Target, an excisionase family DNA-binding protein from Rhodobacterales: MEQFDDMLTPREWCKKLQKSGAIISERALRTKAREHGQFYALGRAMMLSADHVEKLLTLDAANSKRAD
Starting binder, a nanobody: QVQLVESGGGLVQAGGSLRLSCAASGYTDSIFYMGWYRQAPGKERELVAGIFSRSGSTYYADSVKGRFTISRDNAKNTVYLQMNSLKPEDTAVYYCAALGVRPSAPWYWGQGTQVTVSS

The two are predicted to dock like this:
Amino acid sequence: MEQFDDMLTPREWCKKLQKSGAIISERALRTKAREHGQFYALGRAMMLSADHVEKLLTLDAANSKRAD
Amino acid sequence: QVQLVESGGGLVQAGGSLRLSCAASGYTDSIFYMGWYRQAPGKERELVAGIFSRSGSTYYADSVKGRFTISRDNAKNTVYLQMNSLKPEDTAVYYCAALGVRPSAPWYWGQGTQVTVSS
Repeated sequence: MEQFDDMLTPREWCKKLQKSGAIISERALRTKAREHGQFYALGRAMMLSADHVEKLLTLDAANSKRAD
Repeated sequence: QVQLVESGGGLVQAGGSLRLSCAASGYTDSIFYMGWYRQAPGKERELVAGIFSRSGSTYYADSVKGRFTISRDNAKNTVYLQMNSLKPEDTAVYYCAALGVRPSAPWYWGQGTQVTVSS
């Protein structure tokens, strides 16, 4: 199937995850996605799959758990 | 497309323990995140604990950290909440929630199970 069937923008993901324990701003999500290459471009939009988001949140959670 | 059924609630004395279970059925392979939420009378629903399916990363509310443990049995599509050192303030209806991987998938919610902690 098309690789974009299950993708959302970072803003849409932040809204979807609002009730979860994972706290990440739209800006932070966009920044981390670019830093780790975890996104697809669709025109001018950045699109993130669920796999992208979970990987990015895992990186963020590990930093939080290990932060001094 | 996903049904969630909670069990394990009940009446327990302060200092006691309970274990909640949430069994998921339907399109369970699409579940991205599962969590436990609670709502006391007159209060807003709040996150208790959550777990992501692939990473296994967990998140806890500060009020339950160190006392509650969320875990998942992927083979049974079941999430557990082990609640130890229970306090009267933990009295609430506890809801299981799940979020699917598809962008259009809504949050799925169970019907809730009552936990009552007496002093």

Excisionases are small DNA-binding proteins best known for helping to steer site-specific recombination. The sequence here may be a single domain of a longer protein. Numbering runs sequentially along each chain as shown, so the nanobody positions do not follow an antibody numbering scheme.

The site combines three kinds of surface. Greasy and aromatic residues, including Trp13, Leu17, Ala50, Val53 and Leu57, lie on helices. Acidic residues are scattered around them: Asp5 and Asp6 in a loop, Glu12, Asp51 and Glu54 on helices. Lys16 and Lys19 add positive charge, while Ser20, Gly21 and Ala22 form a small-residue loop.

Everything said here about structure and binding is computed; none of it has been measured. Each mutant is compared with the current lead, which at first is the starting binder. That binder has no confidently modelled pose, so its contacts cannot be described.

## Trial 1: F32E + S53L + Y59F + G100V

This mutant is likely a looser binder than the current lead, by prediction. The edits span all three binding loops: position 32 in CDR1, 53 and 59 in CDR2, and 100 in CDR3. Phe32 becomes acidic, Ser53 becomes greasy, Tyr59 loses its hydroxyl and Gly100 gains a branched side chain. Neither version has a trustworthy pose, so the contacts cannot explain the result or say which edit matters. The starting binder stays in the lead.

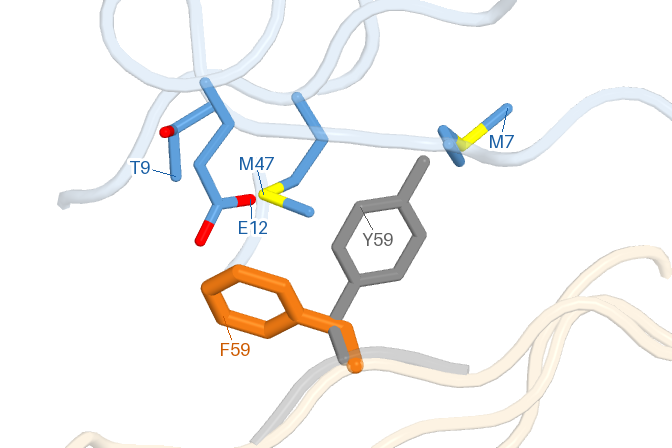
Tyr59 (gray) becomes Phe (orange) near target residues Met7, Thr9, Glu12 and Met47 (blue), with the old binder laid onto the new pose. The close-ups each come from a single predicted structure, whose polar contacts are dashed; the description keeps to bonds found in a majority of the models.

## Trial 2: M34N + F52L + S55G + W107F

The predicted binding verdict for this mutant is worsened. Met34 in CDR1 becomes polar, Phe52 in CDR2 gives up its ring, Ser55 in CDR2 loses its side chain, and Trp107 in CDR3 becomes a smaller aromatic. Less aromatic surface may be part of the cost, but without a reliable pose before or after, that is only a guess. The lead is unchanged.

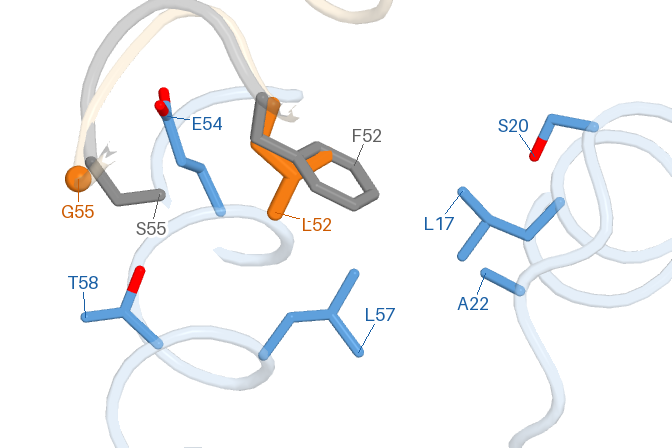
F52L and S55G are shown beside target residues Leu17, Ser20, Ala22, Glu54, Leu57 and Thr58.

## Trial 3: R54Q + Y59I

With both edits applied, binding to the target is presumably reduced. Both positions are in CDR2. R54Q removes a positive charge, and Y59I swaps an aromatic, hydroxyl-bearing side chain for a purely greasy one. On a site with several acidic residues, losing an arginine could plausibly hurt, but no dependable contacts exist to test the idea. The starting binder still leads.

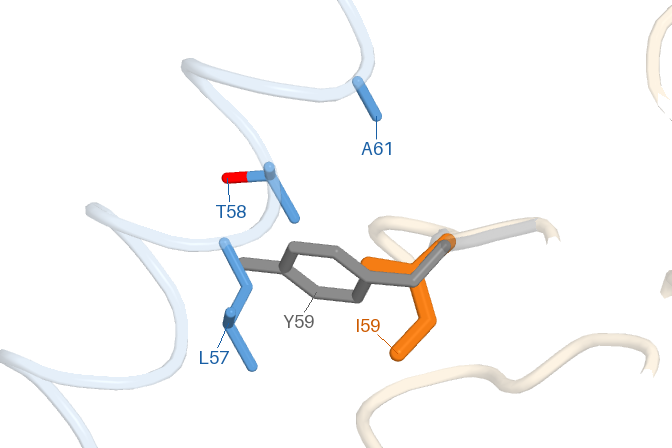
Y59I is shown near target residues Leu57, Thr58 and Ala61, with the old binder laid onto the new pose.

## Trial 4: S55A + P103R

This mutant is likely a tighter binder than the current lead, by prediction, and a confident pose now appears. In CDR2, Ala55 makes slight contact with Glu54, Leu57 and Thr58 of the target. In CDR3, Arg103 does far more: it pairs backbone to backbone with Asp5, its side chain hydrogen-bonds to the backbone of Met7 and lies against Leu8, and it forms a salt bridge with Glu12. A positive side chain suits this acidic corner, which probably helps, though the two edits are not separated. Both carry forward in the new lead.

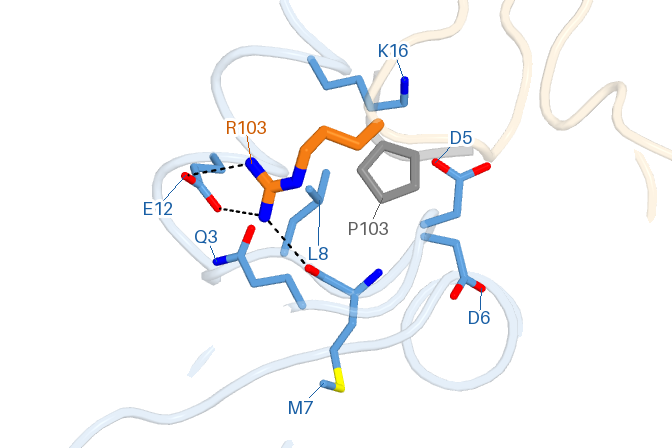
P103R is shown with target residues Gln3, Asp5, Asp6, Met7, Leu8, Glu12 and Lys16.

## Trial 5: F32L + F52L + T58W + W107Y

The predicted binding verdict is worsened, and the confident pose is lost. In the lead, Phe32 of CDR1 sits against Trp13, Leu17, Ala50, Val53, Glu54 and Leu57. Phe52 of CDR2 covers Leu17, Ala22 and Leu57, while Trp107 of CDR3 rests on Lys19 and Ser20. Thr58, also in CDR2, has no steady target contact. Three edits shrink or remove large aromatic surfaces, a plausible shared cause, but none can be blamed alone. The lead stays.

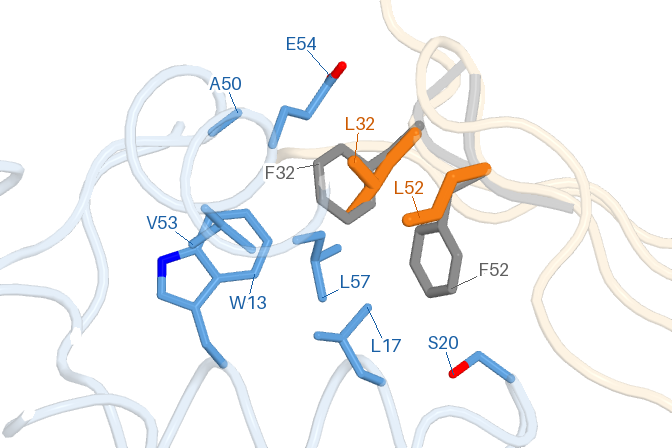
F32L and F52L are shown near target residues Trp13, Leu17, Ser20, Ala50, Val53, Glu54 and Leu57, with the mutant laid onto the earlier pose.

## Trial 6: F52L + S57V + G100S + V101P

With these four edits applied, binding is presumably reduced, and by a large margin. Before the change, Phe52 covers Leu17, Ala22 and Leu57, and Ser57 lightly meets Leu57 and Ala61. In CDR3, the backbone of Gly100 hydrogen-bonds to Lys16, and Val101 sits against Ala50. The mutant has no confident pose to compare. Proline restricts the backbone, so V101P may disturb the CDR3 loop, but the combination cannot settle that. The lead is kept.

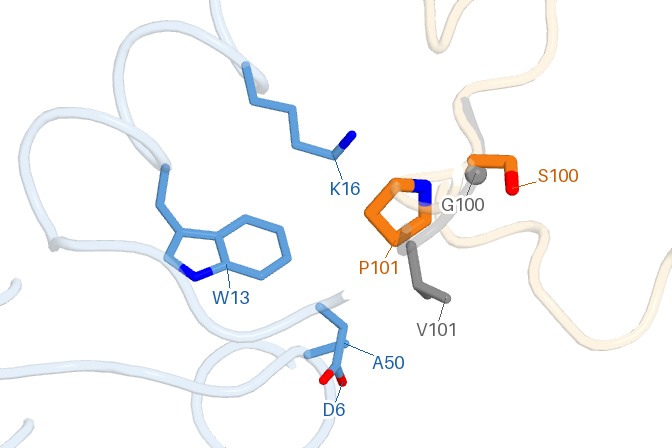
V101P and G100S are shown near target residues Asp6, Trp13, Lys16 and Ala50, with the mutant laid onto the earlier pose.

## Trial 7: L99M

This mutant likely binds on par with the current lead, by prediction. Leu99 in CDR3 lies against Lys16 of the target, and Met99 does the same. Elsewhere, Phe32 loses its contact with Leu17. Leucine and methionine are both greasy and similar in size, which fits the small effect. With no predicted gain, the edit is not carried forward.

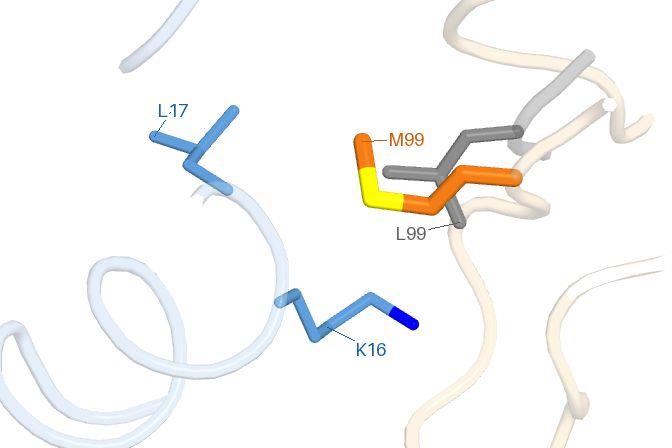
L99M is shown with target residues Lys16 and Leu17.

## Trial 8: S57V

The predicted binding verdict is improved. Ser57 in CDR2 only grazes Leu57 and Ala61; Val57 instead settles against Thr58. At a distance, Val101 also gains a contact with Asp6. Valine offers more nonpolar surface than serine, a likely reason for the gain at this helix edge. This is a single edit, so the predicted benefit belongs to it in this background. S57V joins the lead.

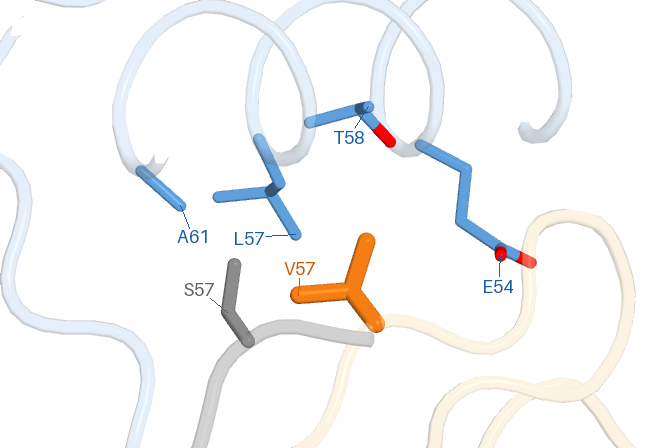
S57V is shown with target residues Glu54, Leu57, Thr58 and Ala61.

## Trial 9: P106G

With the edit applied, binding to the target is presumably maintained. Position 106 is in CDR3 and has no steady target contact as either proline or glycine. Next door, the backbone of Ala105 gains a hydrogen bond to Lys16, perhaps because glycine leaves the loop freer to adjust. That extra bond brings no clear predicted improvement, and the lead keeps Pro106.

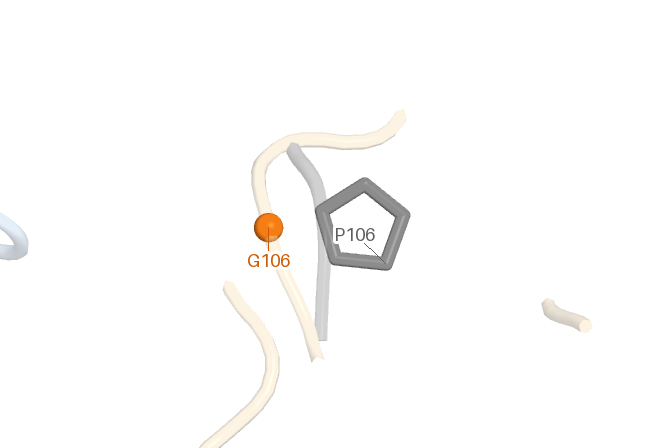
P106G is shown in CDR3, with no target residue close enough to be drawn.

## Trial 10: F52Y

This mutant is likely a looser binder than the current lead, by prediction. Phe52 in CDR2 covers Leu17, Ala22, Glu54 and Leu57. Tyr52 keeps Ala22 and Leu57 and gains both contact and a side-chain hydrogen bond with Ser20, but gives up Leu17 and Glu54. Val57 picks up Ala61, while Arg54 loses its backbone hydrogen bond to Glu54. The added polar hydroxyl apparently does not repay the contacts lost around it. Phe52 stays in the lead.

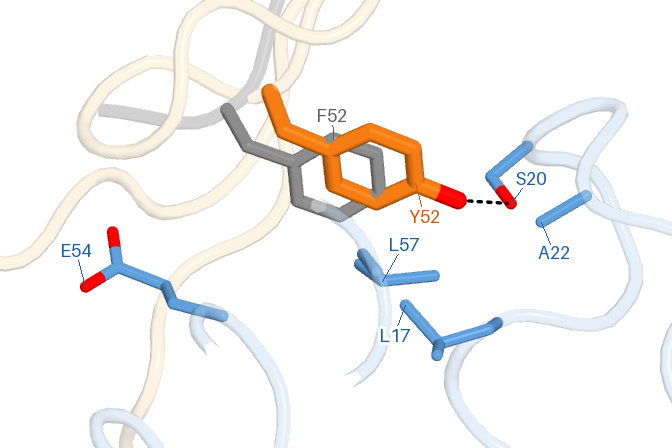
F52Y is shown with target residues Leu17, Ser20, Ala22, Glu54 and Leu57.

## Trial 11: F32R

The predicted binding verdict is worsened, and badly. In the lead, Phe32 of CDR1 nestles among Trp13, Leu17, Ala50, Val53 and Glu54. With arginine there, no confident pose remains. Glu54 could in principle welcome a positive charge, but most of this pocket is greasy, and a charged side chain probably suits it poorly. Because this edit stands alone, the large predicted loss is its own. The lead is unchanged.

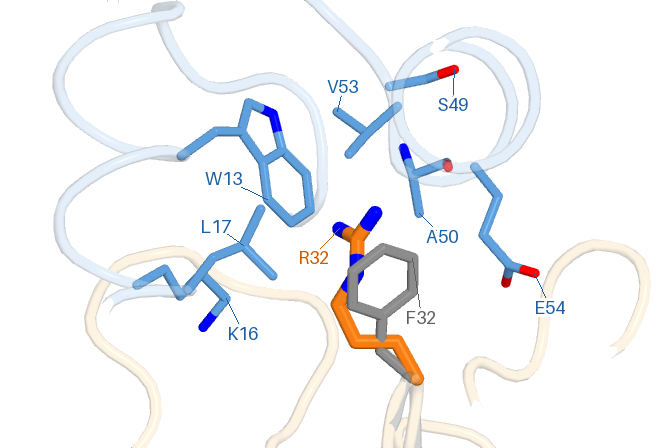
F32R is shown near target residues Trp13, Lys16, Leu17, Ser49, Ala50, Val53 and Glu54, with the mutant laid onto the earlier pose.

## Trial 12: Y33Q + F52Y + R54S + V57L

With these edits applied, binding is presumably reduced, again by a large margin. Tyr33 in CDR1 rests on Ser20. In CDR2, Phe52 covers Leu17, Ala22, Glu54 and Leu57, Arg54 forms a salt bridge with Asp51 and a backbone hydrogen bond to Glu54, and Val57 touches Thr58. The mutant's pose is not reliable. R54S removes the charge that pairs with Asp51, a plausible contributor, and F52Y alone was already predicted to hurt. The shares of blame remain unknown, and the lead holds.

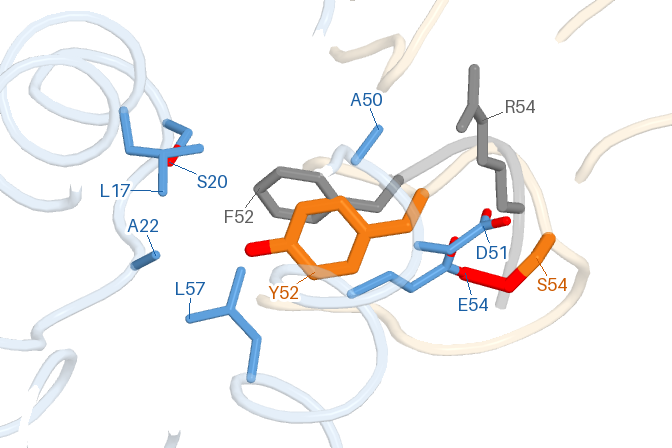
F52Y and R54S are shown with target residues Leu17, Ser20, Ala22, Ala50, Asp51, Glu54 and Leu57.

## Trial 13: F32Q + F52L + S53G + R103L

This mutant is likely a much looser binder than the current lead, by prediction. It changes both greasy anchors, Phe32 and Phe52, along with Ser53, which only brushes Glu54. It also replaces Arg103, with its Glu12 salt bridge and its bonds to Asp5 and Met7. Leucine cannot supply the positive charge that Glu12 meets in the lead, one likely cost among several. No confident pose survives, and nothing is carried forward.

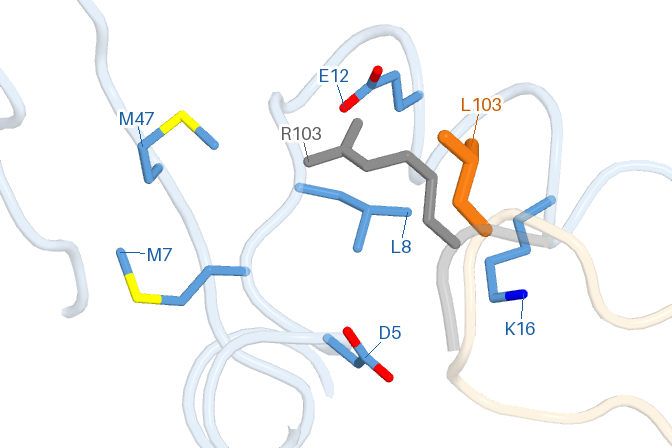
R103L is shown near target residues Asp5, Met7, Leu8, Glu12, Lys16 and Met47, with the mutant laid onto the earlier pose.

## Trial 14: Y59G + G100N

The predicted binding verdict is worsened, by a large margin. Tyr59 in CDR2 lies over Gly21 and Ala22, and the backbone of Gly100 in CDR3 hydrogen-bonds to Lys16. Glycine has no side chain with which to cover the small-residue loop, so Y59G probably costs contact. Asn100 may matter too; with no confident pose, the two cannot be separated. The lead remains.

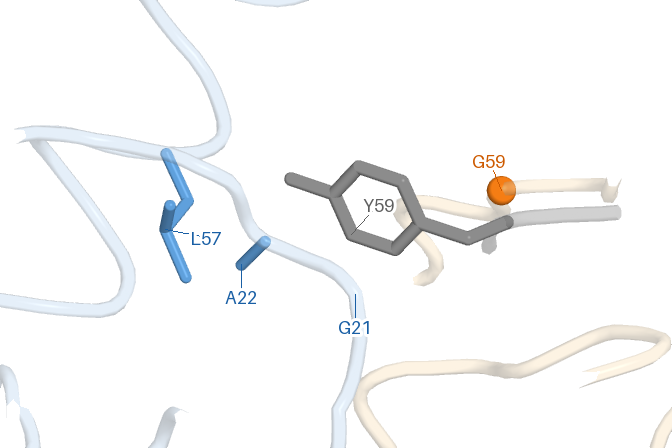
Y59G is shown with target residues Gly21, Ala22 and Leu57.

## Trial 15: F52L + G100S + V101P + A105G

With these four edits applied, binding to the target is presumably enhanced. Leu52 keeps only Leu57 of Phe52's contacts. Ser100 retains the backbone hydrogen bond to Lys16, and Pro101 trades Asp6 for Trp13 while keeping Ala50. Gly105 turns a faint touch on Lys16 into a backbone hydrogen bond. Phe32 also reaches Leu57, and Tyr33's side chain bonds to the backbone of Gly21.

The comparison with trial 6 is instructive. Because Val57 is already in the lead, this sequence differs from that poorly predicted mutant only by A105G. In this background, then, glycine at 105 makes the difference, perhaps by giving the loop more freedom. All four edits enter the new lead.

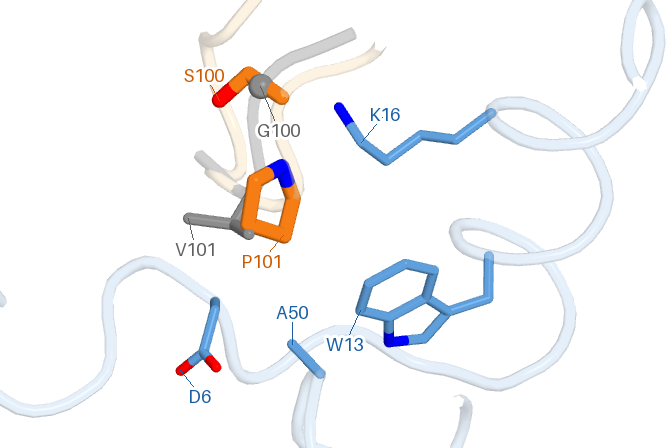
V101P and G100S are shown with target residues Asp6, Trp13, Lys16 and Ala50.

## Trial 16: P106G

This mutant is likely a tighter binder than the current lead, by prediction. Pro106 has no steady target contact, whereas Gly106 makes a faint one with Lys16. That is a thin explanation for the gain; added loop flexibility beside Gly105 may contribute. The same edit was predicted neutral in trial 9, when position 105 was alanine and positions 52, 100 and 101 also differed, so its value depends on context. P106G is now carried forward.

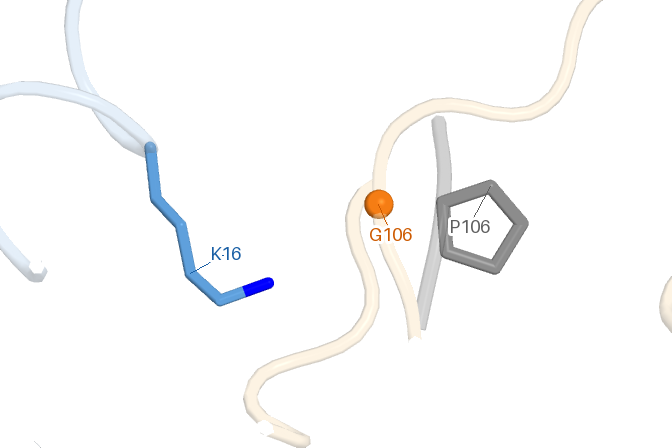
P106G is shown with target residue Lys16.

## Trial 17: R102N

The predicted binding verdict is worsened, by a large margin. Arg102 in CDR3 contacts Asp5, forms a salt bridge with it, and hydrogen-bonds to Lys16 through its backbone. Asn102 only skims Asp5 and Asp6. Tyr33 also loses its bond to Gly21, and Ser100 its bond to Lys16. Asparagine is neutral and cannot replace the salt bridge, a likely reason for the drop. Arg102 stays in the lead.

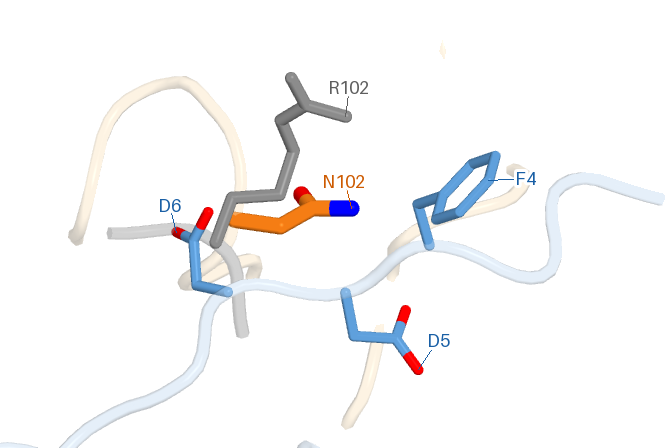
R102N is shown with target residues Phe4, Asp5 and Asp6.

## Trial 18: F32V + Y33F + R103K + S104F

With these edits applied, binding is presumably reduced, and greatly. Phe32 gives up its ring in the greasy pocket, and Tyr33 loses the hydroxyl it needs for its side-chain bond to Gly21. R103K keeps the positive charge but changes the group that meets Glu12 and Met7. S104F removes a small polar residue that bonds to Asp5 through both backbone and side chain. Lost polar partners and lost aromatic surface are both plausible causes, but the mutant has no confident pose to weigh them. The lead is unchanged.

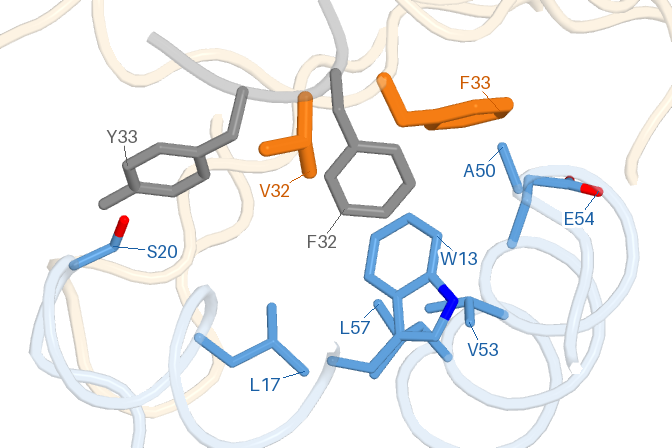
F32V and Y33F are shown with target residues Trp13, Leu17, Ser20, Ala50, Val53, Glu54 and Leu57.

## The design that comes out ahead

The overall best is the P106G mutant from trial 16, predicted to bind far better than the start and modelled with a confident interface.

Final binder: QVQLVESGGGLVQAGGSLRLSCAASGYTDSIFYMGWYRQAPGKERELVAGILSRAGVTYYADSVKGRFTISRDNAKNTVYLQMNSLKPEDTAVYYCAALSPRRSGGWYWGQGTQVTVSS

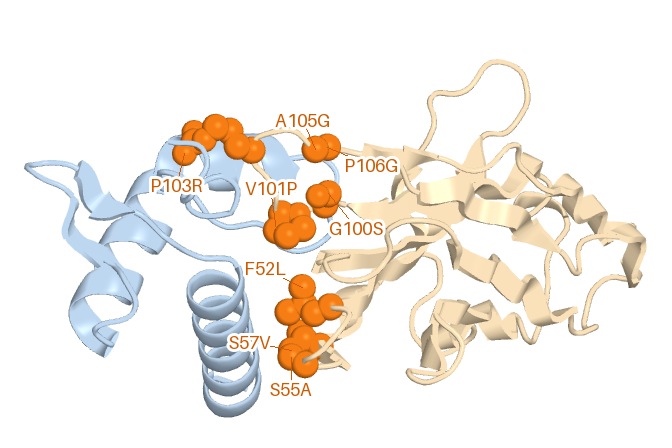
The whole final complex shows the target in pale blue and the binder in pale orange, with side chains that differ from the start as orange spheres.

## What this target wants from a binder

The predictions favor a large aromatic at binder position 32, set among target residues Trp13, Leu17, Ala50, Val53 and Leu57. Every replacement tried there fares worse, and F32R does so alone. Position 52 is subtler: tyrosine is predicted to hurt, while leucine appears in several losing combinations and one winning one. A greasy side chain seems acceptable there if the rest of the loop cooperates. Valine at 57 is a cleaner choice, supported by a single edit.

The acidic residues call for arginines. Arg102 faces Asp5, and its loss alone is costly in the predictions. Arg103 faces Glu12 and Arg54 faces Asp51 and Glu54; replacing either coincides with worse predictions, but always alongside other edits. Ser104 complements Asp5 as a small polar residue, and its replacement was likewise tested only in company.

Around the Ser20 to Ala22 loop, the predictions favor keeping Tyr33 and Tyr59, with Trp107 beside Lys19 and Ser20, though none of these was tested alone. Near Lys16, small residues at 100, 105 and 106 let the CDR3 backbone sit close, with Gly105 especially important when Leu52, Ser100 and Pro101 are present. Avoid charge in the greasy pocket, avoid neutralizing the arginines, and judge CDR3 loop edits together, because their predicted effects change with their neighbors.